The target is ADP-ribose pyrophosphatase from Actinomycetes.

Target sequence: MAACERENSPPVVPCVGAIVHDDARRLLVIRRGQEPSRGLWSVPGGRVEPGETAAQAVEREVLEETGLRVRAGRVVGRVRIDAGAVVYDVADLACELLDPDPVPRAGDDATEAVFADAATLAALACTPRLVETLGGWGVLPD

Starting binder sequence: MSPETREYIRTLARRNGFEDPEEFLLALSIFADVPGLGDLPPEVRENHPDYYEAFEAAKARLAAQ

Backbone model:
């Protein structure tokens, strides 16, 4: 079978991000980084792995990065970044906390994790456009 | 970094709504710092060697802060 296929656009890397509010309406954020690449603050997330749905991926990423169990809900928005050779397509999903006293636990020095209120989030060094984007979606913390 | 790659990065930054190429590289480094970064297709590494160098330099500057 001779398939004539031309790829005219860069491959898409599907990713997810988690929008997790606690009962005080604080937002779950993590600080990405290992030495030497200590990162800025963002929401939990990562790539969708083969065989996963977006919901499965975001639930896995929150658990891996913060130790918290969540149930994924609706997509609240998308972020796309064109890196030239690939396009990162991030679906940000609202997530519901499953445990009654959520205490985030960062992994081995790789991340920090907190629930941030509005003042805390405004003071953190966040990834470019994070606060603006969350504001446009109406999901900023109180 | 070659002038060709510098202009390529500037063009990409503007395409993504960034006026500052350094801000674009920082934003990209956050996305690409997720697990599996080393799994990017070999085509990307082969076709844009200077881009990867600029990306790694941006990550190093971030770590030095």
């Amino acid at each position: 079978m001779a398939a004539c296929e031309r790829e005219n656009s860069p491959p898409v890397v599907p990713c997810v991000g988690a929008i997790v509010h606690d009962d005080a309406r604080r937002l779950l954020v993590i600080r990405r980084g290992q030495e030497p690449s200590r990162g800025l603050w963002s929401v939990p997330g990562g790539r969708v792995e083969p065989g996963e749905t977006a919901a499965q991926a975001v639930e896995r990423e929150v658990l891996e990065e913060t130790g918290l169990r969540v149930r994924a809900g609706r997509v609240v928005g998308r972020v796309r970044i064109d890196a030239g050779a690939v396009v990162y397509d991030v679906a940000d999903l609202a997530c519901e906390l499953l445990d009654p006293d959520p205490v985030p636990r960062a992994g081995d020095d790789a991340t920090e994790a907190v629930f941030a209120d509005a003042a805390t989030l405004a003071a953190l060094a966040c990834t470019p456009r994070l606060v603006e984007t969350l504001g446009g979606w109406g999901v900023l913390p109180d | 970094m070659s002038p060709e790659t510098r202009e390529y990065i500037r063009t990409l930054a503007r395409r993504n709504g960034f006026e500052d190429p350094e801000e674009f590289l920082l934003a990209l480094s956050i996305f690409a710092d997720v697990p599996g970064l080393g799994d990017l297709p070999p085509e990307v590494r082969e076709n844009h060697p200077d881009y990867y160098e600029a990306f790694e330099a941006a990550k190093a500057r971030l770590a030095a802060q």

All structures and binding effects described here are computed, and only experiments could confirm them.

The first step, A27N, leaves predicted affinity essentially unchanged. Binder Ala27, in helix 2, rests against target Pro128, and asparagine keeps that contact while hydrogen bonding to the proline's backbone. Elsewhere, binder Asp39 gains a salt bridge to target Arg47, but binder Tyr51 loses its hydrogen bond to the backbone of target Ala83. Gains and losses may cancel, and the starting design remains the incumbent.

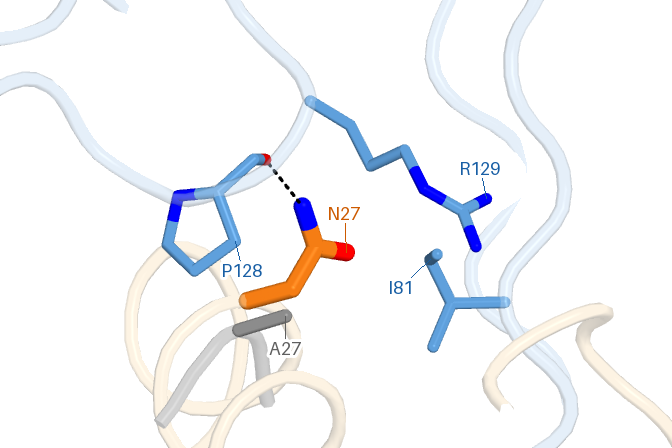
A27N beside target Ile81, Pro128 and Arg129, with the old side chain in gray, the new one in orange and target residues in blue. Throughout, dashed lines are the polar contacts of just the one model drawn; a bond that most other predictions lack is treated as absent in the text.

With A63E, in helix 4, the modelled interaction stays about the same. Binder Ala63 only grazes target Pro36 and Arg38, and glutamate likewise only brushes Arg38, forming no salt bridge despite the opposite charges. The mutation is not kept.

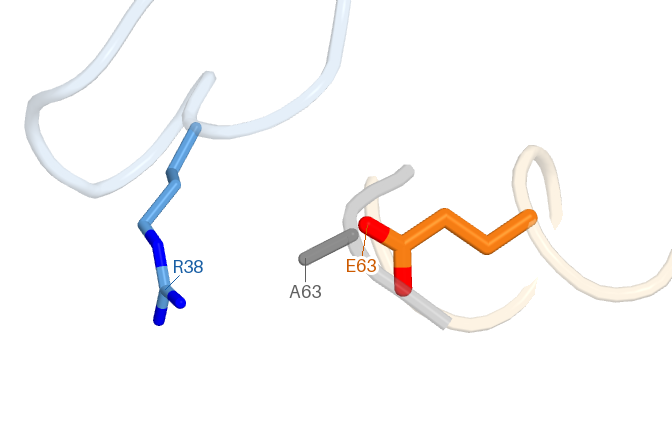
A63E near target Arg38, with the old binder laid onto the new pose.

The L26W variant is predicted to bind more weakly. Binder Leu26, in helix 2, makes a hydrophobic contact with target Leu40. The tryptophan variant cannot be placed reliably, so its contacts are unknown, although the large indole may be hard to accommodate here. Leucine stays.

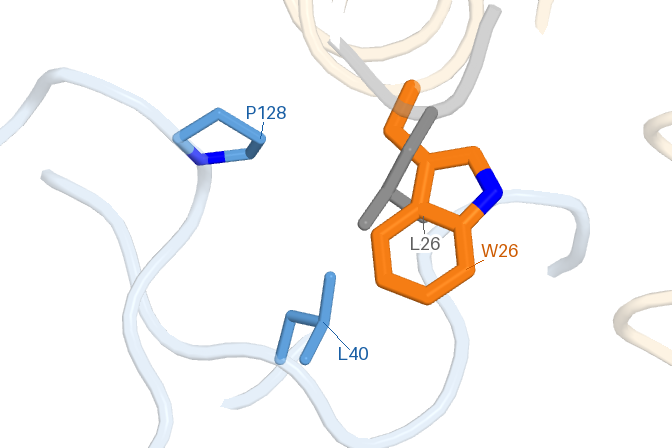
L26W with target Leu40 and Pro128.

E23F, also in helix 2, is computed to be unfavorable. Binder Glu23 lies against target Pro128, and with phenylalanine the arrangement of the complex becomes uncertain. Aromatic rings often stack well on proline, but there are no dependable contacts here to explain the result. The incumbent is unchanged.

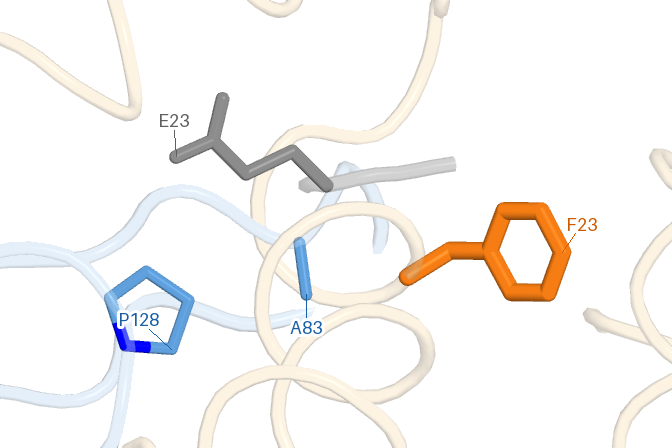
E23F near target Ala83 and Pro128, with the variant laid onto the earlier design's pose.

With I30V, the modelled interaction gets much stronger. Binder Ile30, in helix 2, touches target Thr127, while valine, one carbon smaller, touches both Thr127 and Arg32. The binder shifts, bringing its Leu26 against target Pro36 and Ser37 and its Ser29 against Pro36, though its Tyr51 loses the hydrogen bond to target Ala83. The gain may owe more to this repositioning than to valine itself. The variant becomes the incumbent.

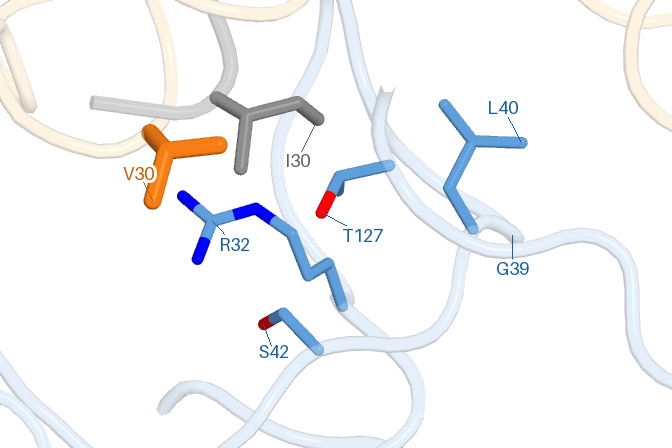
I30V among target Arg32, Gly39, Leu40, Ser42 and Thr127.

Predicted affinity is lower with L12M, in helix 1. Binder Leu12 covers target loop residues Ala83 and Gly84, whereas methionine reaches only Ala83. Binder Phe18 also parts from target Pro128, and binder Phe31 from target Cys15. The branched leucine, which is retained, may sit more steadily on this loop than a flexible methionine.

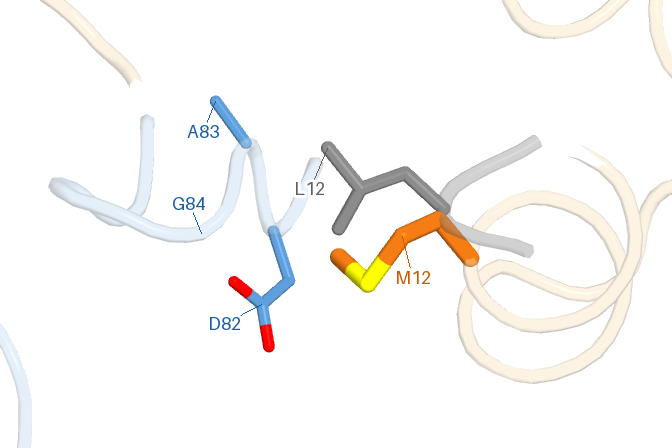
L12M beside target Asp82, Ala83 and Gly84.

The next step, E56Y in helix 4, is computed to be strongly unfavorable. Binder Glu56 sits close to target Glu35, so a neutral replacement might be expected to relieve repulsion. Instead, the tyrosine variant has no well-defined placement on the target. The contacts do not explain the loss, and the mutation is dropped.

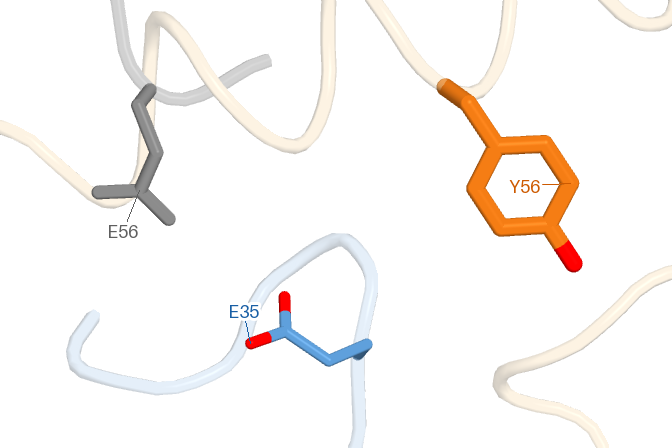
E56Y near target Glu35, with the variant laid onto the earlier design's pose.

A binder carrying P35M is predicted to bind more tightly. Binder Pro35, in helix 2, has no persistent target contact. Methionine lies against target Gly45, Gly46 and Val90, and its backbone hydrogen bonds to that of target Arg47. Glycines leave a strand's surface open, which plausibly suits a long nonpolar side chain. The binder shifts again: its Asp33 forms a salt bridge with target Arg32, its Val30 reaches target Leu40 and Pro128, and its Leu26 leaves target Pro36 and Ser37. P35M is carried forward.

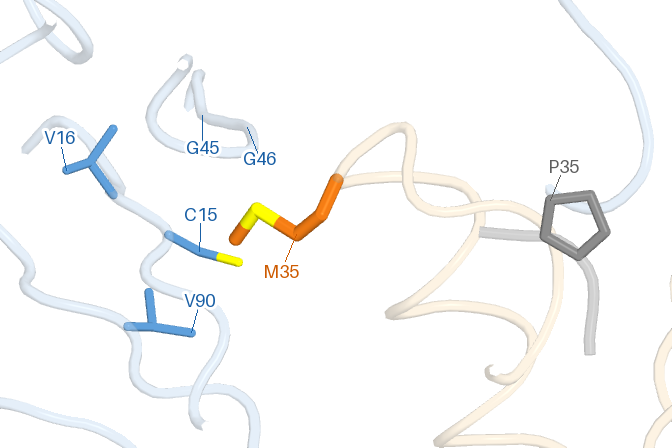
P35M among target Cys15, Val16, Gly45, Gly46 and Val90, with the old binder laid onto the new pose.

Predicted affinity is higher with the double mutation S29A/D50E. Neither binder position, in helices 2 and 4 respectively, holds a steady target contact before or after, and binder Lys59 loses its contact with target Pro36, so the interface offers no explanation. Both new residues favor helices more than those they replace and may stabilize the fold, but their effects cannot be separated. Both join the incumbent.

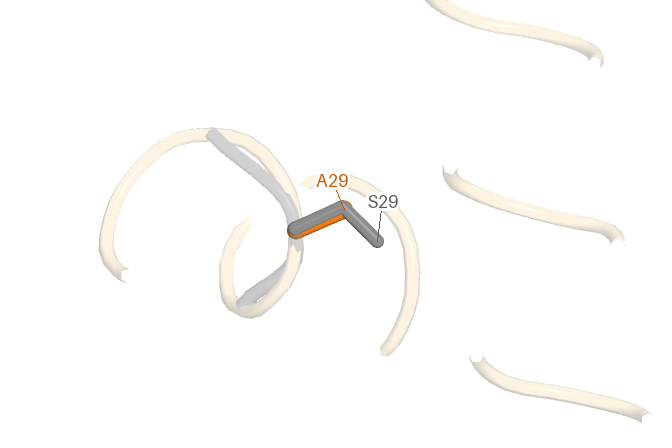
S29A, with no target residue close enough to be drawn.

Under R15N/M35N, the modelled interaction gets weaker. Binder Arg15, in helix 1, forms a salt bridge with target Asp82 that the short, neutral asparagine cannot replace. Binder Asn35 keeps the backbone hydrogen bond to target Arg47 and touches target Cys15, but gives up methionine's contacts with Gly45, Gly46 and Val90. Either loss could be responsible, and neither mutation is kept.

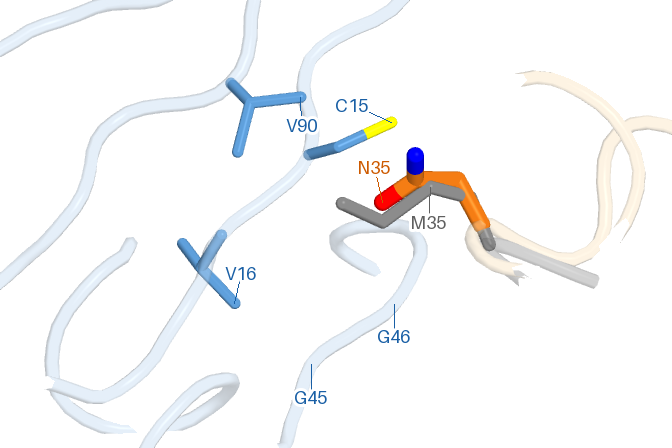
M35N among target Cys15, Val16, Gly45, Gly46 and Val90.

The N16Y variant is predicted to bind much more weakly. Binder Asn16, in helix 1, lies against target Asp82 and hydrogen bonds to its backbone, while its own backbone bonds to target Arg129. Tyrosine preserves these bonds but leans on target Ile81 instead. Binder Gly17 and Phe18 lose their hold on Arg129, and binder Ala27 leaves target Pro128, suggesting that the bulky ring displaces its neighbors. Asparagine stays.

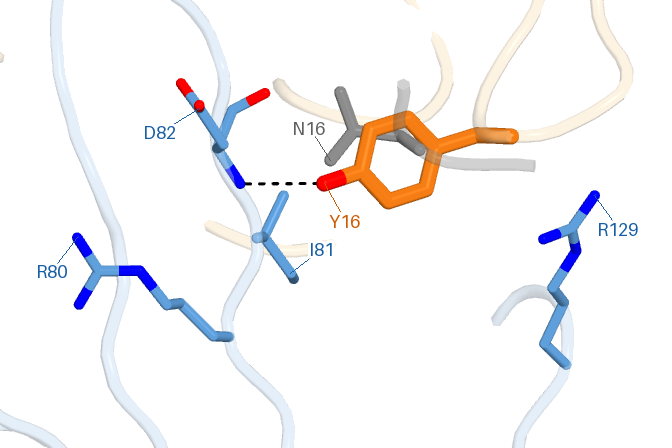
N16Y with target Arg80, Ile81, Asp82 and Arg129.

The reversion V30I is computed to be roughly neutral. Isoleucine meets the same target residues as valine, namely Leu40, Thr127 and Pro128, while binder Leu62 loses contact with target Ser37. Valine's earlier advantage therefore seems to depend on context, perhaps because the mutations adopted since then help to position the helix. The incumbent keeps Val30.

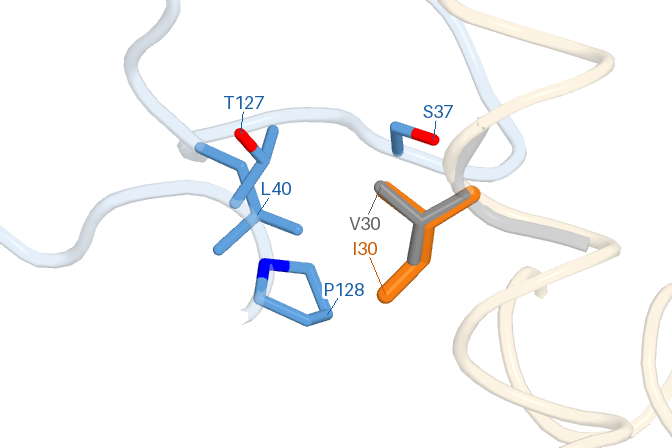
V30I among target Ser37, Leu40, Thr127 and Pro128.

With N16E, predicted affinity is far lower. Like tyrosine, glutamate retains the hydrogen bonds to target Asp82 and Arg129 but rests on target Ile81 in place of Asp82. A negative charge near Asp82 may add a penalty. Since neutral tyrosine also fares badly, the compact size of asparagine is the likelier common factor, and binder Asn16 is retained.

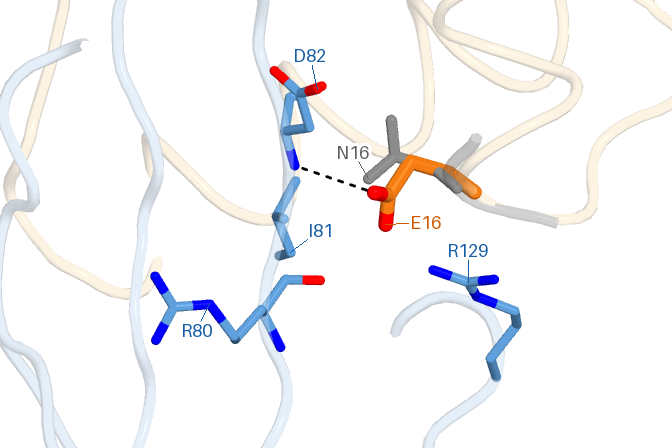
N16E with target Arg80, Ile81, Asp82 and Arg129.

L28F, in helix 2, makes no clear difference to the modelled interaction. Binder Leu28 touches target Ala83, and phenylalanine extends this contact to target Ile81 and Tyr88. However, the backbone hydrogen bond between binder Met35 and target Arg47 disappears, possibly offsetting the wider hydrophobic coverage. The incumbent stands.

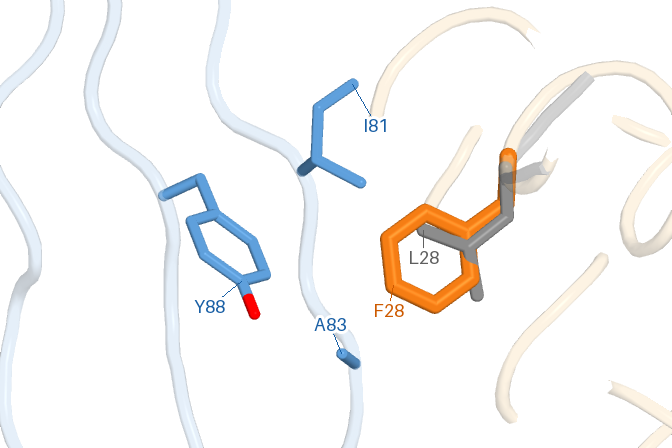
L28F beside target Ile81, Ala83 and Tyr88.

The pair F24R/Y51L is computed to be highly unfavorable. Binder Tyr51, in helix 4, lies on target Ala83 and, in this incumbent, again hydrogen bonds to its backbone; leucine lacks the hydroxyl and scarcely reaches the loop. In helix 2, binder Phe24 only skims target Asp82, whereas arginine bonds to its backbone. Binder Asn16 loses its own bond and packing there, perhaps through competition, and binder Leu12 leaves Ala83. The loss cannot be assigned to either mutation alone, and both are discarded.

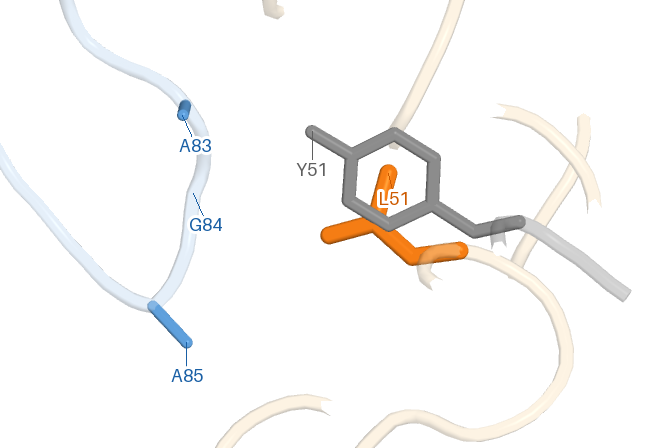
Y51L beside target Ala83, Gly84 and Ala85.

The modelled interaction gets weaker with D33Q, in helix 2. Binder Asp33 forms a salt bridge with target Arg32, nestles against target Pro36 and Ser37, and hydrogen bonds to the serine's backbone and side chain. Glutamine makes only glancing contact here, and the backbone bond from binder Met35 to target Arg47 is also lost. New contacts from binder Val34 apparently do not compensate. The site seems to suit a short carboxylate, and Asp33 stays.

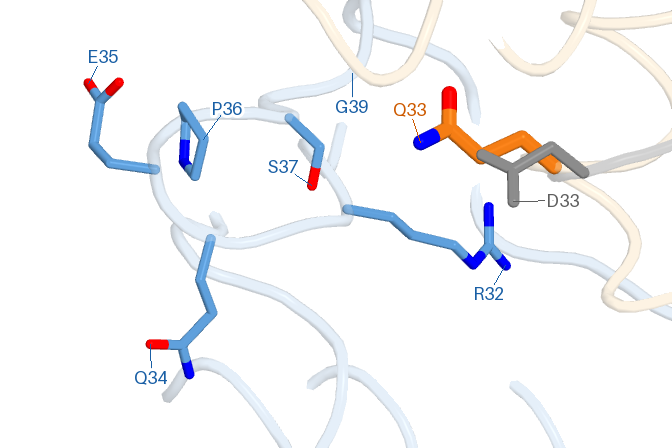
D33Q among target Arg32, Gln34, Glu35, Pro36, Ser37 and Gly39.

The A32L variant is predicted to bind more tightly. Binder Ala32, in helix 2, makes no lasting target contact, while leucine reaches target Tyr88, and the backbone of binder Asp33 gains a hydrogen bond to target Arg32. Covering the aromatic ring with a nonpolar side chain plausibly helps to outweigh the losses, which include the backbone bond between binder Met35 and target Arg47. The mutation is adopted.

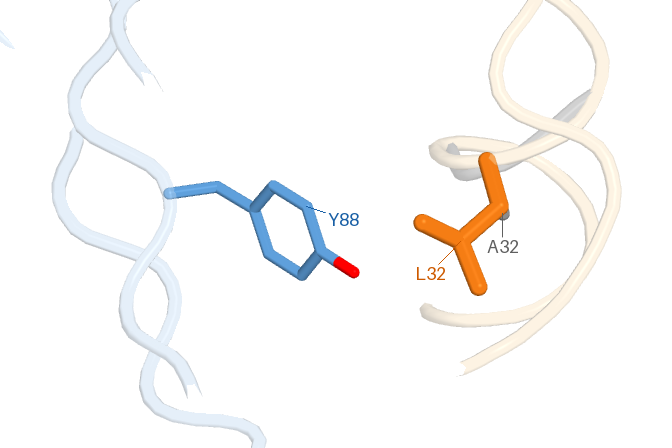
A32L beside target Tyr88.

The best design overall carries S29A/I30V/A32L/P35M/D50E. Its interface is modelled with confidence, and its predicted affinity is far higher than that of the starting binder.

Final binder sequence: MSPETREYIRTLARRNGFEDPEEFLLALAVFLDVMGLGDLPPEVRENHPEYYEAFEAAKARLAAQ

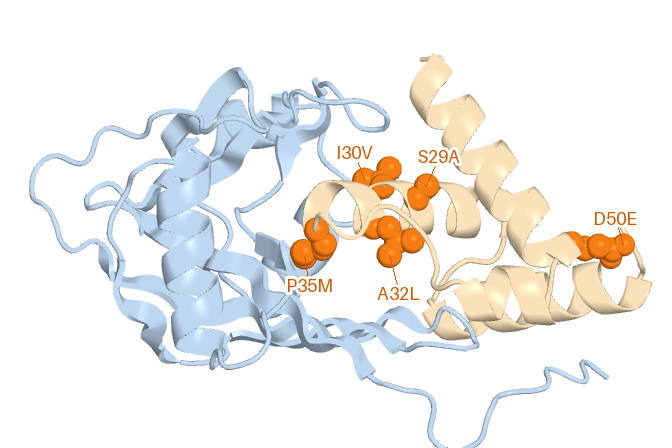
The whole final complex, with the target in pale blue, the binder in pale orange and the side chains that differ from the start as orange spheres.

Against this target, the predictions favor a largely nonpolar face on binder helix 2. Binder Phe31 covers target Ile81, Tyr88 and Val90, leucine at position 32 adds to the contact with Tyr88, and methionine at 35 reaches target Gly45, Gly46 and Val90. A branched aliphatic residue at 30 fits against target Leu40, Thr127 and Pro128, with valine much better in the starting design and isoleucine comparable later.

Around this core, the predictions favor closely matched polar groups: aspartate at binder position 33 for target Arg32 and Ser37, and compact, neutral asparagine at 16 for the backbone of target Asp82. Binder Arg15, paired with Asp82, and binder Tyr51, bonded to target Ala83, also appear worth keeping, although each is changed only alongside another mutation. Leucine is preferred to methionine at binder position 12, and the binder's Gly17 and Phe18 hold target Arg129.

The predictions disfavor tyrosine or glutamate at binder position 16, glutamine at 33, and the aromatic residues tried at 23, 26 and 56. Extra contacts at 27 or 28 bring no computed gain, so a new contact is best judged together with what the rest of the interface gives up.